# Shaping a minibinder against a methyltransferase domain

The target was a methyltransferase small domain-containing protein: MPSLNDPRLDVLVSLGNWLRGQDYRFVTVTPATHERVNARPENRMARDLAGIFGWSRAFAGESLPADWLTLLAGADLIRREADGWRSQVRVSSLGEQLFVHSAFPTLAADAVFFGPDTYRFDRLIRSHLASSDPARIRRAADIGCGAGPGAIRIAMACPDAEVHGLDINPAALDLARVNAALAGVGNLTLARSDLLSQAPGRFDLIVANPPYLLDASERAYRHGGGMLGAGLSLAIVDAALERLEAGGSLLLYTGVAMVEGGDPFLARIRERLASREWDWDYQELDPDVFAEELDSPAYREAERIAVVGLRVTRSA

The starting design was a 64-residue minibinder: MTEEEALARVDEIFAEIAEELREEIEAPGPGESLQAQAYRVGNVYYAMNYAKNQTKRAVEEYFS

A model of the two together, with the target as the first chain:
């Protein structure tokens, strides 16, 4: 196995490979579900590998082989607590691959998110790839790639493509390197980048799953007849429209606050895509997510938060 | 105070805190890109929701 030239990341690759050999599986649930399940008394301590590396539960040292306990502790990937140990990472299943990401709860400033949105984003990408000729994808980018699930999906499906995983968070890029090694992909370039700034040229496929619950400009966008603030999702659309090859596509997975039975994000998308240059499709992938977020001031006027998939193709 | 009333009061308190801090949380920092702003603001609201949920769990435990 090639070294990532970082002992901690090399241990993570070894861990992921070992867990694969153990038939390890874990599906990342919402934070609310995670909290409710872990609050059950029988779940205070981990009883299996999923309890340790999926549910972020405390575990007794004998729950791992002694050599693994020593290796992980030495790499600062598990930490001693009053009642045992706790993993500093999670490992989750997506299809046949395992992805290392941040431990629950994801409170660190550099936390790397992987959750139900990740699974729906993957489905959006897979659906597009199934309806297209992967051989025509020569260059692809994943904007805000996180732990790399989007970029890695493309790299696996399009082995001859040059795939760029782009993020501003160095911790995310480190985990994407681990996850790329676990998936065995060799056609992925990872870089710190504000949107597409560090990946020149045009792309046959651009994908993005930006943090959308946190887009302050979304509120200005909903209220403003004269307010022209653009959220990160709209900025990604604008960047992609300048960077797609002829016949190239953007796949954007994002959340939308629905107000008074309407979709204010779609209104902005229609304005941007009002040219014959663009073929596009817009659908609600889940009509109602993140009910707890409706308590925040950003969503005071929202009836629901939907997740949407936007596909934009530049006409050939 | 009933459990329902206590839980509703927790929701109200966190909503008031979020509104009081909104402009400071959402204001862009010097030289902050849109992407960096989205991550920073997101982490703050995530932490606030986590704190709220932990507080509500403590209330439920008190009344159990």
């Amino acid at each position: 196995m090639p070294s990532l030239n970082d002992p901690r990341l090399d241990v993570l690759v070894s861990l992921g490979n070992w867990l694969r050999g153990q038939d390890y599986r874990f599906v990342t649930v919402t934070p609310a579900t995670h909290e409710r399940v872990n609050a059950r008394p029988e779940n205070r301590m981990a009883r299996d590998l999923a309890g340790i590396f999926g549910w972020s539960r405390a575990f007794a040292g004998e729950s791992l082989p002694a050599d693994w306990l020593t290796l992980l502790a030495g790499a600062d990937l598990i930490r001693r607590e009053a009642d045992g140990w706790r993993s500093q990472v999670r490992v989750s299943s997506l299809g046949e691959q395992l992805f290392v990401h941040s431990a629950f709860p994801t409170l660190a400033a550099d936390a790397v998110f992987f959750g139900p949105d990740t699974y729906r984003f993957d489905r959006l990408i897979r659906s597009h790839l199934a309806s297209s000729d992967p051989a025509r994808i020569r260059r692809a980018a994943d904007i805000g790639c996180g732990a790399g699930p989007g970029a890695i999906r493309i790299a696996m499906a399009c082995p001859d493509a040059e795939v760029h995983g782009l993020d501003i968070n160095p911790a995310a890029l480190d985990l994407a390197r681990v996850n790329a090694a676990l998936a065995g992909v060799g056609n992925l370039t990872l870089a710190r980048s504000d949107l597409l700034s560090q990946a020149p040229g045009r792309f046959d496929l651009i994908v993005a799953n930006p943090p959308y619950l946190l887009d302050a400009s979304e509120r200005a966008y909903r209220h403003g007849g004269g307010m022209l603030g653009a959220g990160l999702s709209l900025a990604i659309v604008d960047a992609a429209l300048e960077r797609l090859e002829a016949g190239g596509s953007l796949l954007l997975y994002t959340g939308v606050a629905m107000v008074e039975g309407g979709d204010p994000f779609l209104a902005r998308i229609r304005e941007r895509l009002a040219s014959r240059e663009w073929d596009w499709d817009y659908q609600e992938l889940d009509p109602d997510v993140f009910a707890e977020e409706l308590d925040s001031p950003a969503y005071r006027e929202a009836e629901r938060i939907a997740v949407v998939g936007l596909r934009v193709t530049r006409s050939a | 105070m009933t459990e329902e009333e206590a839980l509703a009061r927790v929701d109200e308190i966190f909503a008031e805190i979020a509104e009081e801090l909104r402009e400071e949380i959402e204001a862009p920092g010097p030289g902050e890109s849109l992407q960096a702003q989205a991550y920073r603001v997101g982490n703050v609201y995530y932490a606030m929701n986590y704190a709220k949920n932990q507080t509500k769990r403590a209330v439920e435990e008190y009344f159990s």

The binder's second helix lay across two largely hydrophobic target patches, one around I168, P211 and L232, the other around P31, F104 to L107 and F113. Acidic target residues, including E35, E293 and D295, bordered the site, while the binder's first helix passed target P297 and R219.

Nothing here was made or tested in a laboratory, so all structures and binding effects are predictions. Each variant was compared with the parent sequence, the best design up to that point.

## Variant 1

E26L, Q35M and V41I gave a predicted gain. Binder M35 gave up glutamine's hydrogen bond to the target's L195 backbone and settled against I168, D194, L195 and L232, a mostly nonpolar pocket that plausibly suits methionine. Binder L26 traded a salt bridge with target R219 for contact with D215 and A216, while binder I41 only grazed the surface. All three mutations were carried forward.

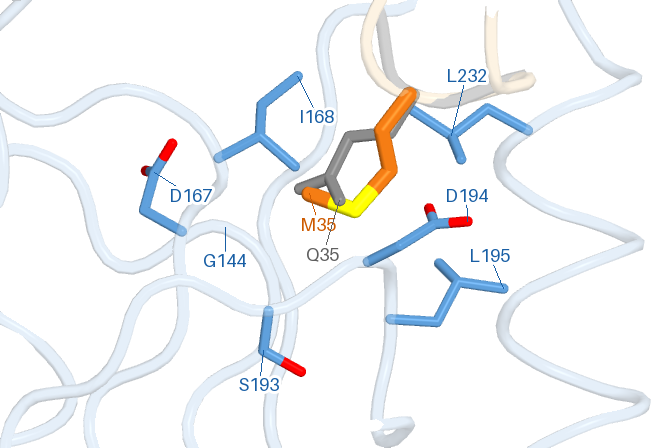
Q35M near target I168, L195 and L232, with the old side chain gray, the new one orange and target residues blue. Dashes in these pictures mark polar contacts in a single prediction; the text follows the consensus of the predictions, so the two can differ.

## Variant 2

M35Q, I41L and Q54A produced a large predicted loss. The binder could not be placed reliably. Its I41 and Q54 had made only faint contacts, so removing methionine from the target's L195 pocket is the likeliest cause.

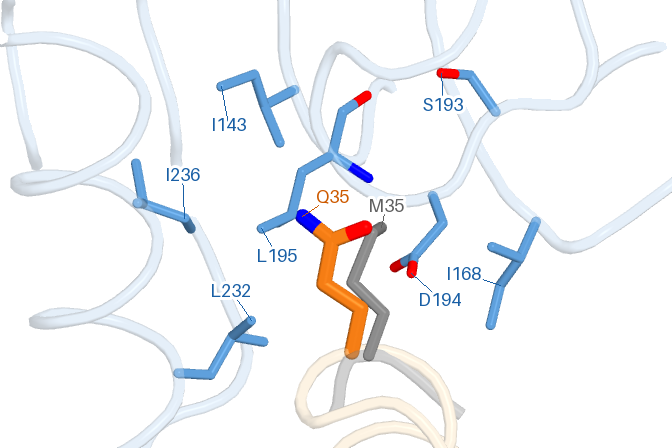
M35Q near target I168, L195 and L232, with the variant laid onto the earlier pose.

## Variant 3

E19D, R22S and L34W were expected to hurt. No dependable binding position emerged. Serine could not maintain binder R22's salt bridge with target E218, and tryptophan may have crowded target L232 and A235.

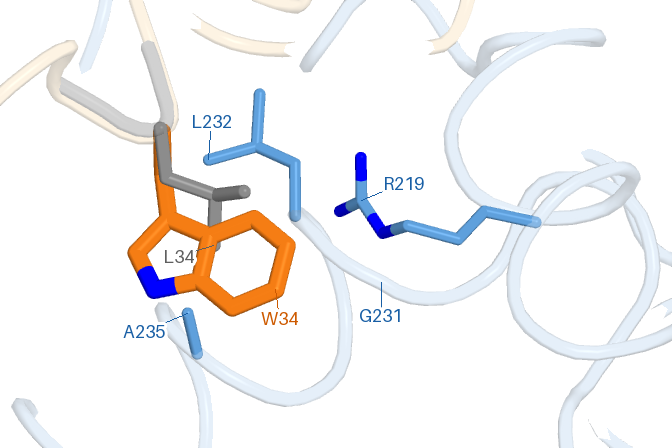
L34W beside target G231, L232 and A235.

## Variant 4

E19G, I41H and Y46V led to a predicted loss. Binder Y46 had spanned target P31, P105, T106, L107 and F113, hydrogen-bonding to T106. Valine only brushed T106 and L107, probably being too short for this patch. The other two positions remained marginal contacts.

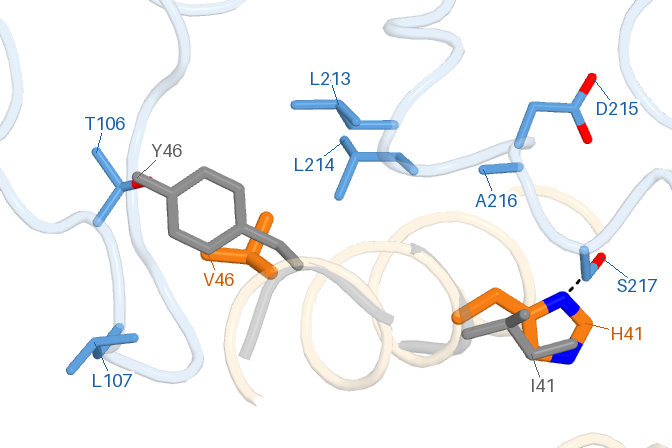
Y46V and I41H with target T106, L107, L213 and L214.

## Variant 5

For E19Q, A36P and A47I, the predicted loss was large. The replaced residues had hardly touched the target, and the new complex was uncertain, so contacts explain little. Proline may have disrupted the binder's second helix.

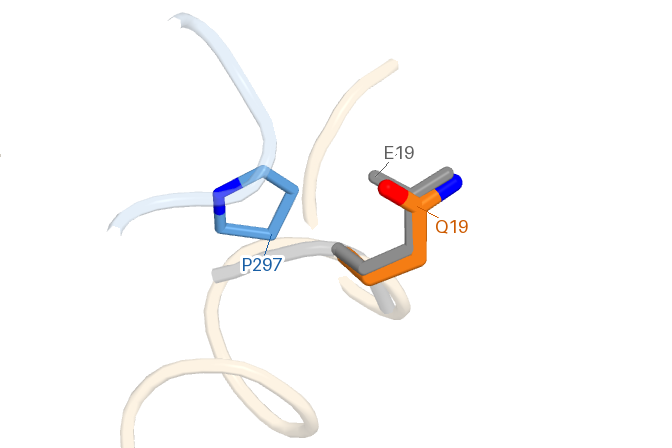
E19Q near target P297, with the variant superimposed on the earlier pose.

## Variant 6

A47Y, N49K and N53E were expected to hurt badly. Binder N53 had hydrogen-bonded to target E35, which a glutamate might instead repel. With no trustworthy placement of the variant, that remains a guess.

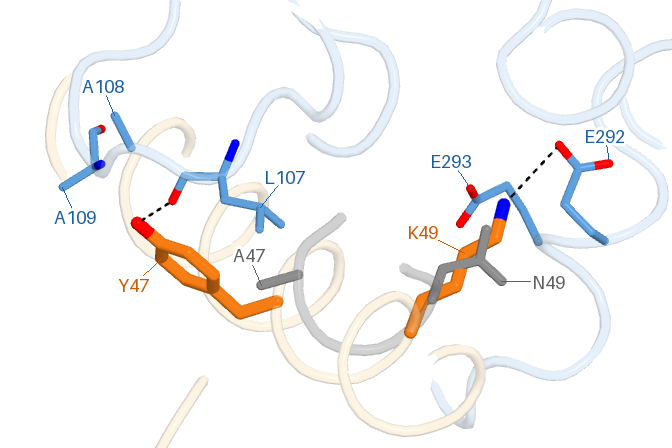
A47Y and N49K near target L107, E292 and E293.

## Variant 7

A18D, G42R and Y50F brought a large predicted gain. Where glycine had made no steady contact, binder R42 reached target F113 and P211, apparently filling a gap with its long side chain. Binder D18 hydrogen-bonded to target S296 and leaned on P297. Binder F50 kept target F104, P105 and L107 but left E35.

Elsewhere, binder K52 gained a salt bridge with target D295, and binder N53 lost its bond to target E35. No mutation can take sole credit, and all three entered the parent sequence.

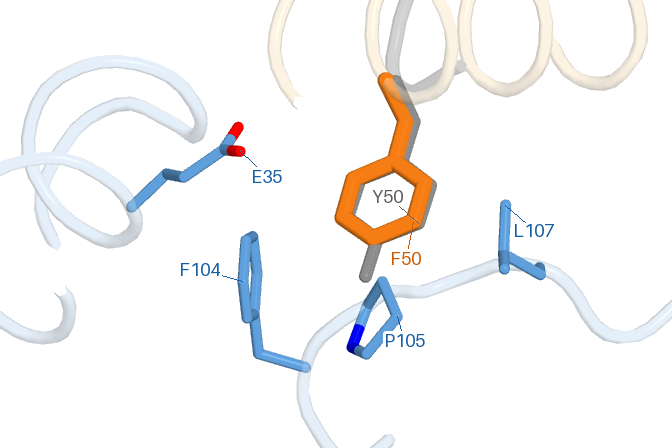
Y50F among target E35, F104, P105 and L107.

## Variant 8

A38V, F50V and R57E resulted in a predicted loss. Although binder V38 reached more of the target, V50 lost target F104, and binder E57 put a negative charge beside target E35. The salt bridge to target D295 also disappeared. Any of these could have outweighed the added packing.

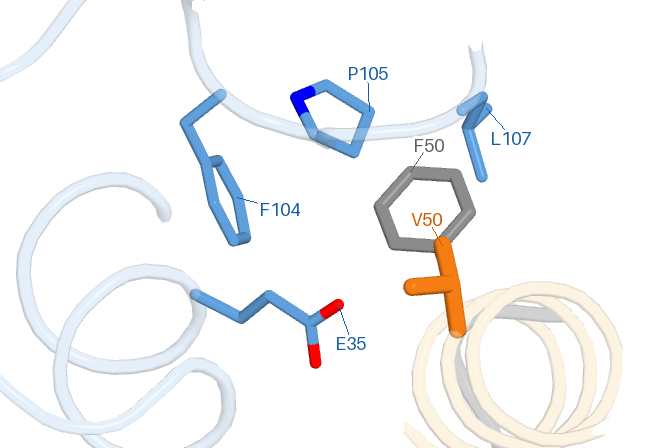
F50V beside target F104, P105 and L107.

## Variant 9

F50Y, N53F and Q54R left predicted binding about the same. Binder Y50 retained target F104, P105 and L107, suggesting that either aromatic ring fits. Binder F53 exchanged a hydrogen bond to target E292 for packing against A32 and E292. The parent sequence was kept.

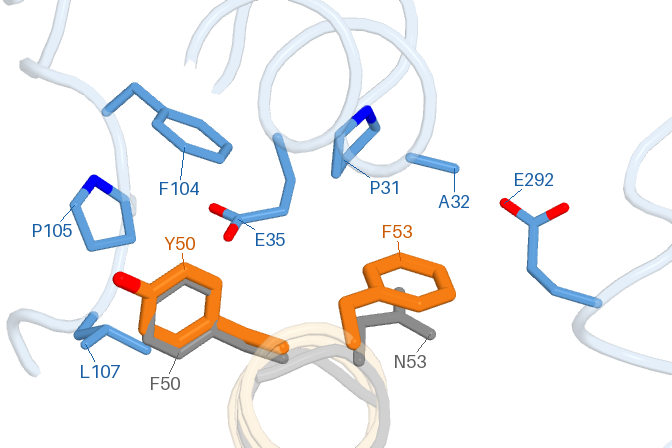
F50Y and N53F with target A32, F104, P105, L107 and E292.

## Variant 10

Together, A36E, Y39F and I41W were expected to hurt. Lacking a hydroxyl, binder F39 lost the hydrogen bond to target D167, along with contact with P211. Binder W41 met target L228 in place of L213. New polar contacts to target D194 and E35 apparently did not compensate.

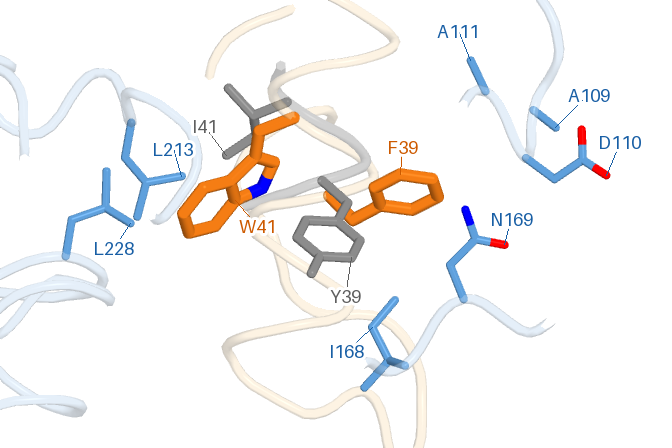
Y39F and I41W near target I168, L213 and L228.

## Variant 11

S33K, R42L and F50M caused a large predicted loss. The modelled complex was too uncertain to read. Replacing binder R42 and F50 may have disturbed packing around target F113 and F104 at once.

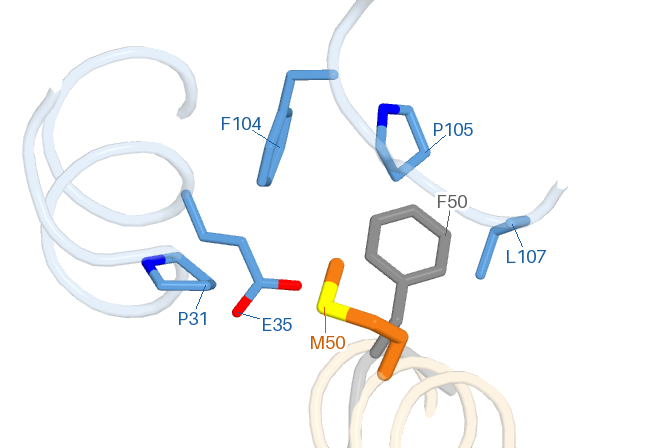
F50M near target F104, P105 and L107.

## Variant 12

With L34M, R42V and Y46R came a large predicted loss. Binder R46 kept only target T106, without tyrosine's hydrogen bonds, and binder V42 kept only target P211. Neither covered target F113, which probably mattered more than binder M34's closer fit against target L232 and A235.

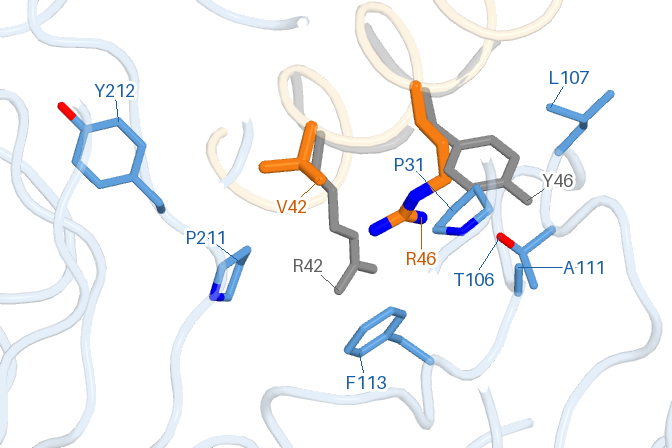
Y46R and R42V with target T106, F113 and P211.

## Variant 13

L34F, A38M and Y45F were expected to hurt substantially. Binder F34 and M38 added contacts around target L232, but binder F45 lost target L214, and binder Y39 lost its bond to target D167. The extra bulk may have nudged the helix out of position.

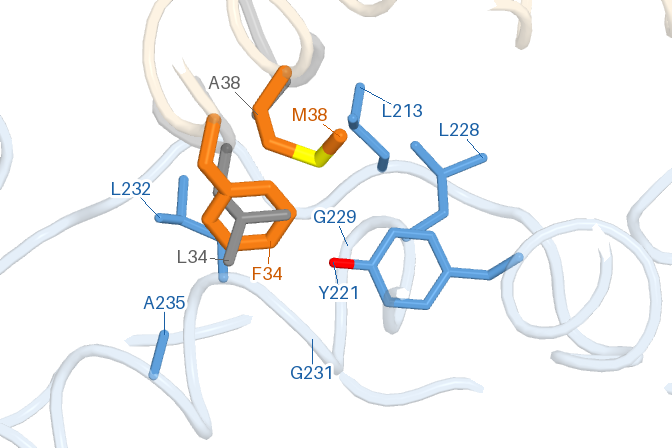
L34F and A38M against target L213, L228, L232 and A235.

## Variant 14

E23R, M35G and R42Q gave a large predicted loss. Glycine, which also tends to destabilize helices, left the target's L195 pocket nearly empty. Binder Q42 missed target F113, and the unchanged binder Y46 lost its bond to the target's T106 backbone, suggesting a wider loosening.

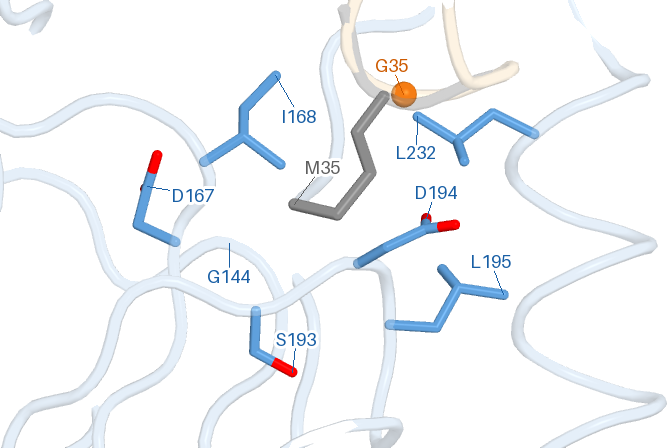
M35G beside target I168, D194, L195 and L232.

## Variant 15

R42I, Y46E and A47I amounted to a predicted loss. Binder I42 still covered target F113 and P211, and binder I47 rested on target L107. Binder E46, however, retained only target F113, making the missing aromatic ring the leading suspect.

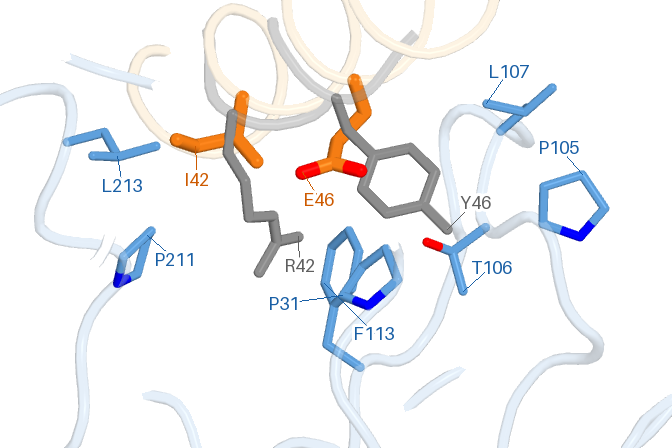
Y46E and R42I with target T106, F113, P211 and L213.

## Variant 16

The combination of R42Q, Y45R and Y46F was expected to hurt. Binder Q42 held target F113 and P211, and binder R45 gained a salt bridge with target E293. Binder F46 preserved the ring's packing but could not hydrogen-bond to target T106. That hints at a role for the hydroxyl, though it was not tested alone.

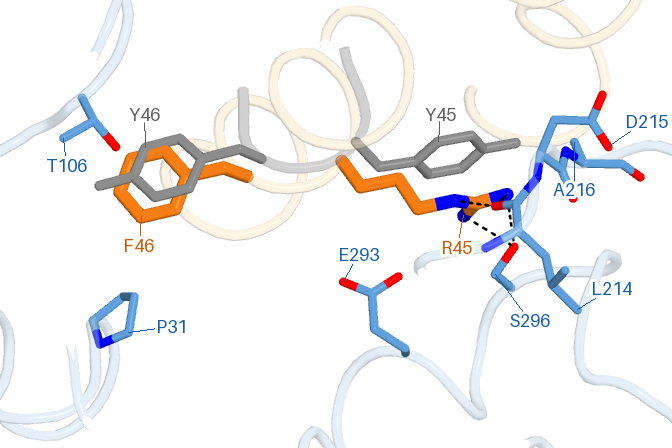
Y46F and Y45R near target P31, T106, E293 and S296.

## Variant 17

M35L, A38F and N53A produced a large predicted loss. No reliable complex emerged to show why. Phenylalanine may have been too bulky beside target L232, and alanine could not keep binder N53's hydrogen bond to target E292.

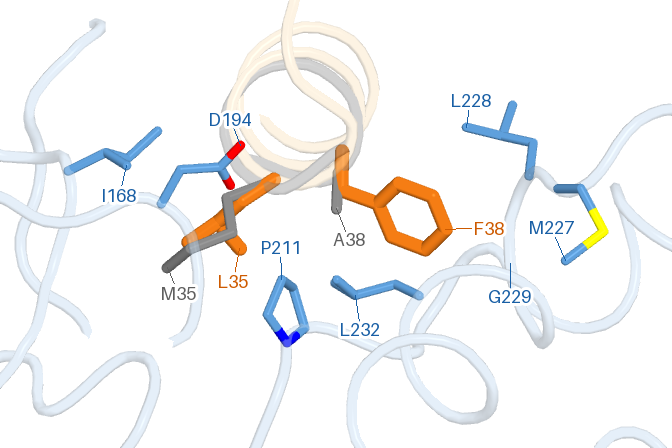
M35L and A38F near target I168, L228 and L232.

## The final design

Variant 7 was the best overall. It carried E26L, Q35M and V41I plus A18D, G42R and Y50F, with a confidently modelled interface and a large predicted gain over the start.

Its sequence was: MTEEEALARVDEIFAEIDEELREEILAPGPGESLMAQAYRIRNVYYAMNFAKNQTKRAVEEYFS

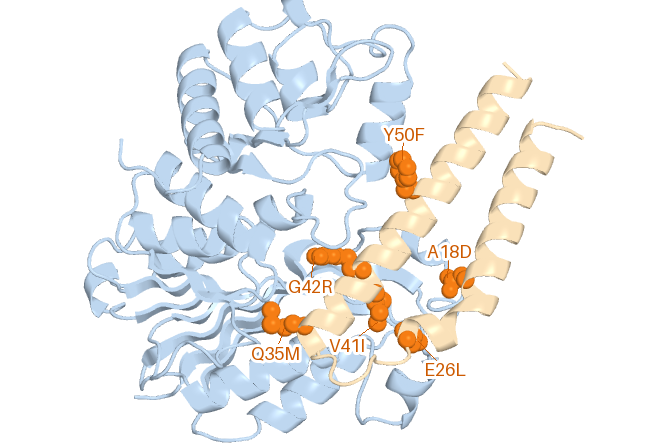
The final complex, with the target pale blue, the binder pale orange and side chains that differ from the start as orange spheres.

## What this target wants

Because mutations came in groups, each preference is an inference. The predictions favor an interface carried by the binder's second helix, with methionine at 35 in the target's I168, L195 and L232 pocket. They favor tyrosines at 39 and 46, which combine ring packing with hydrogen bonds to target D167 and T106 respectively. At 50, either phenylalanine or tyrosine appears to suit target F104, P105 and L107.

Arginine is favored at binder position 42, against target F113 and P211. Every variant replacing it fared worse, though each also altered another central contact. Around the rim, the predictions favor complementary polar pairs, such as binder D18 with target S296 and binder K52 with target D295.

They argue against shrinking binder positions 35, 46 or 50, adding bulk at 34 and 38, placing acids beside target E35, and putting proline in the second helix. Extra contacts did not rescue predicted binding when the central ones were lost.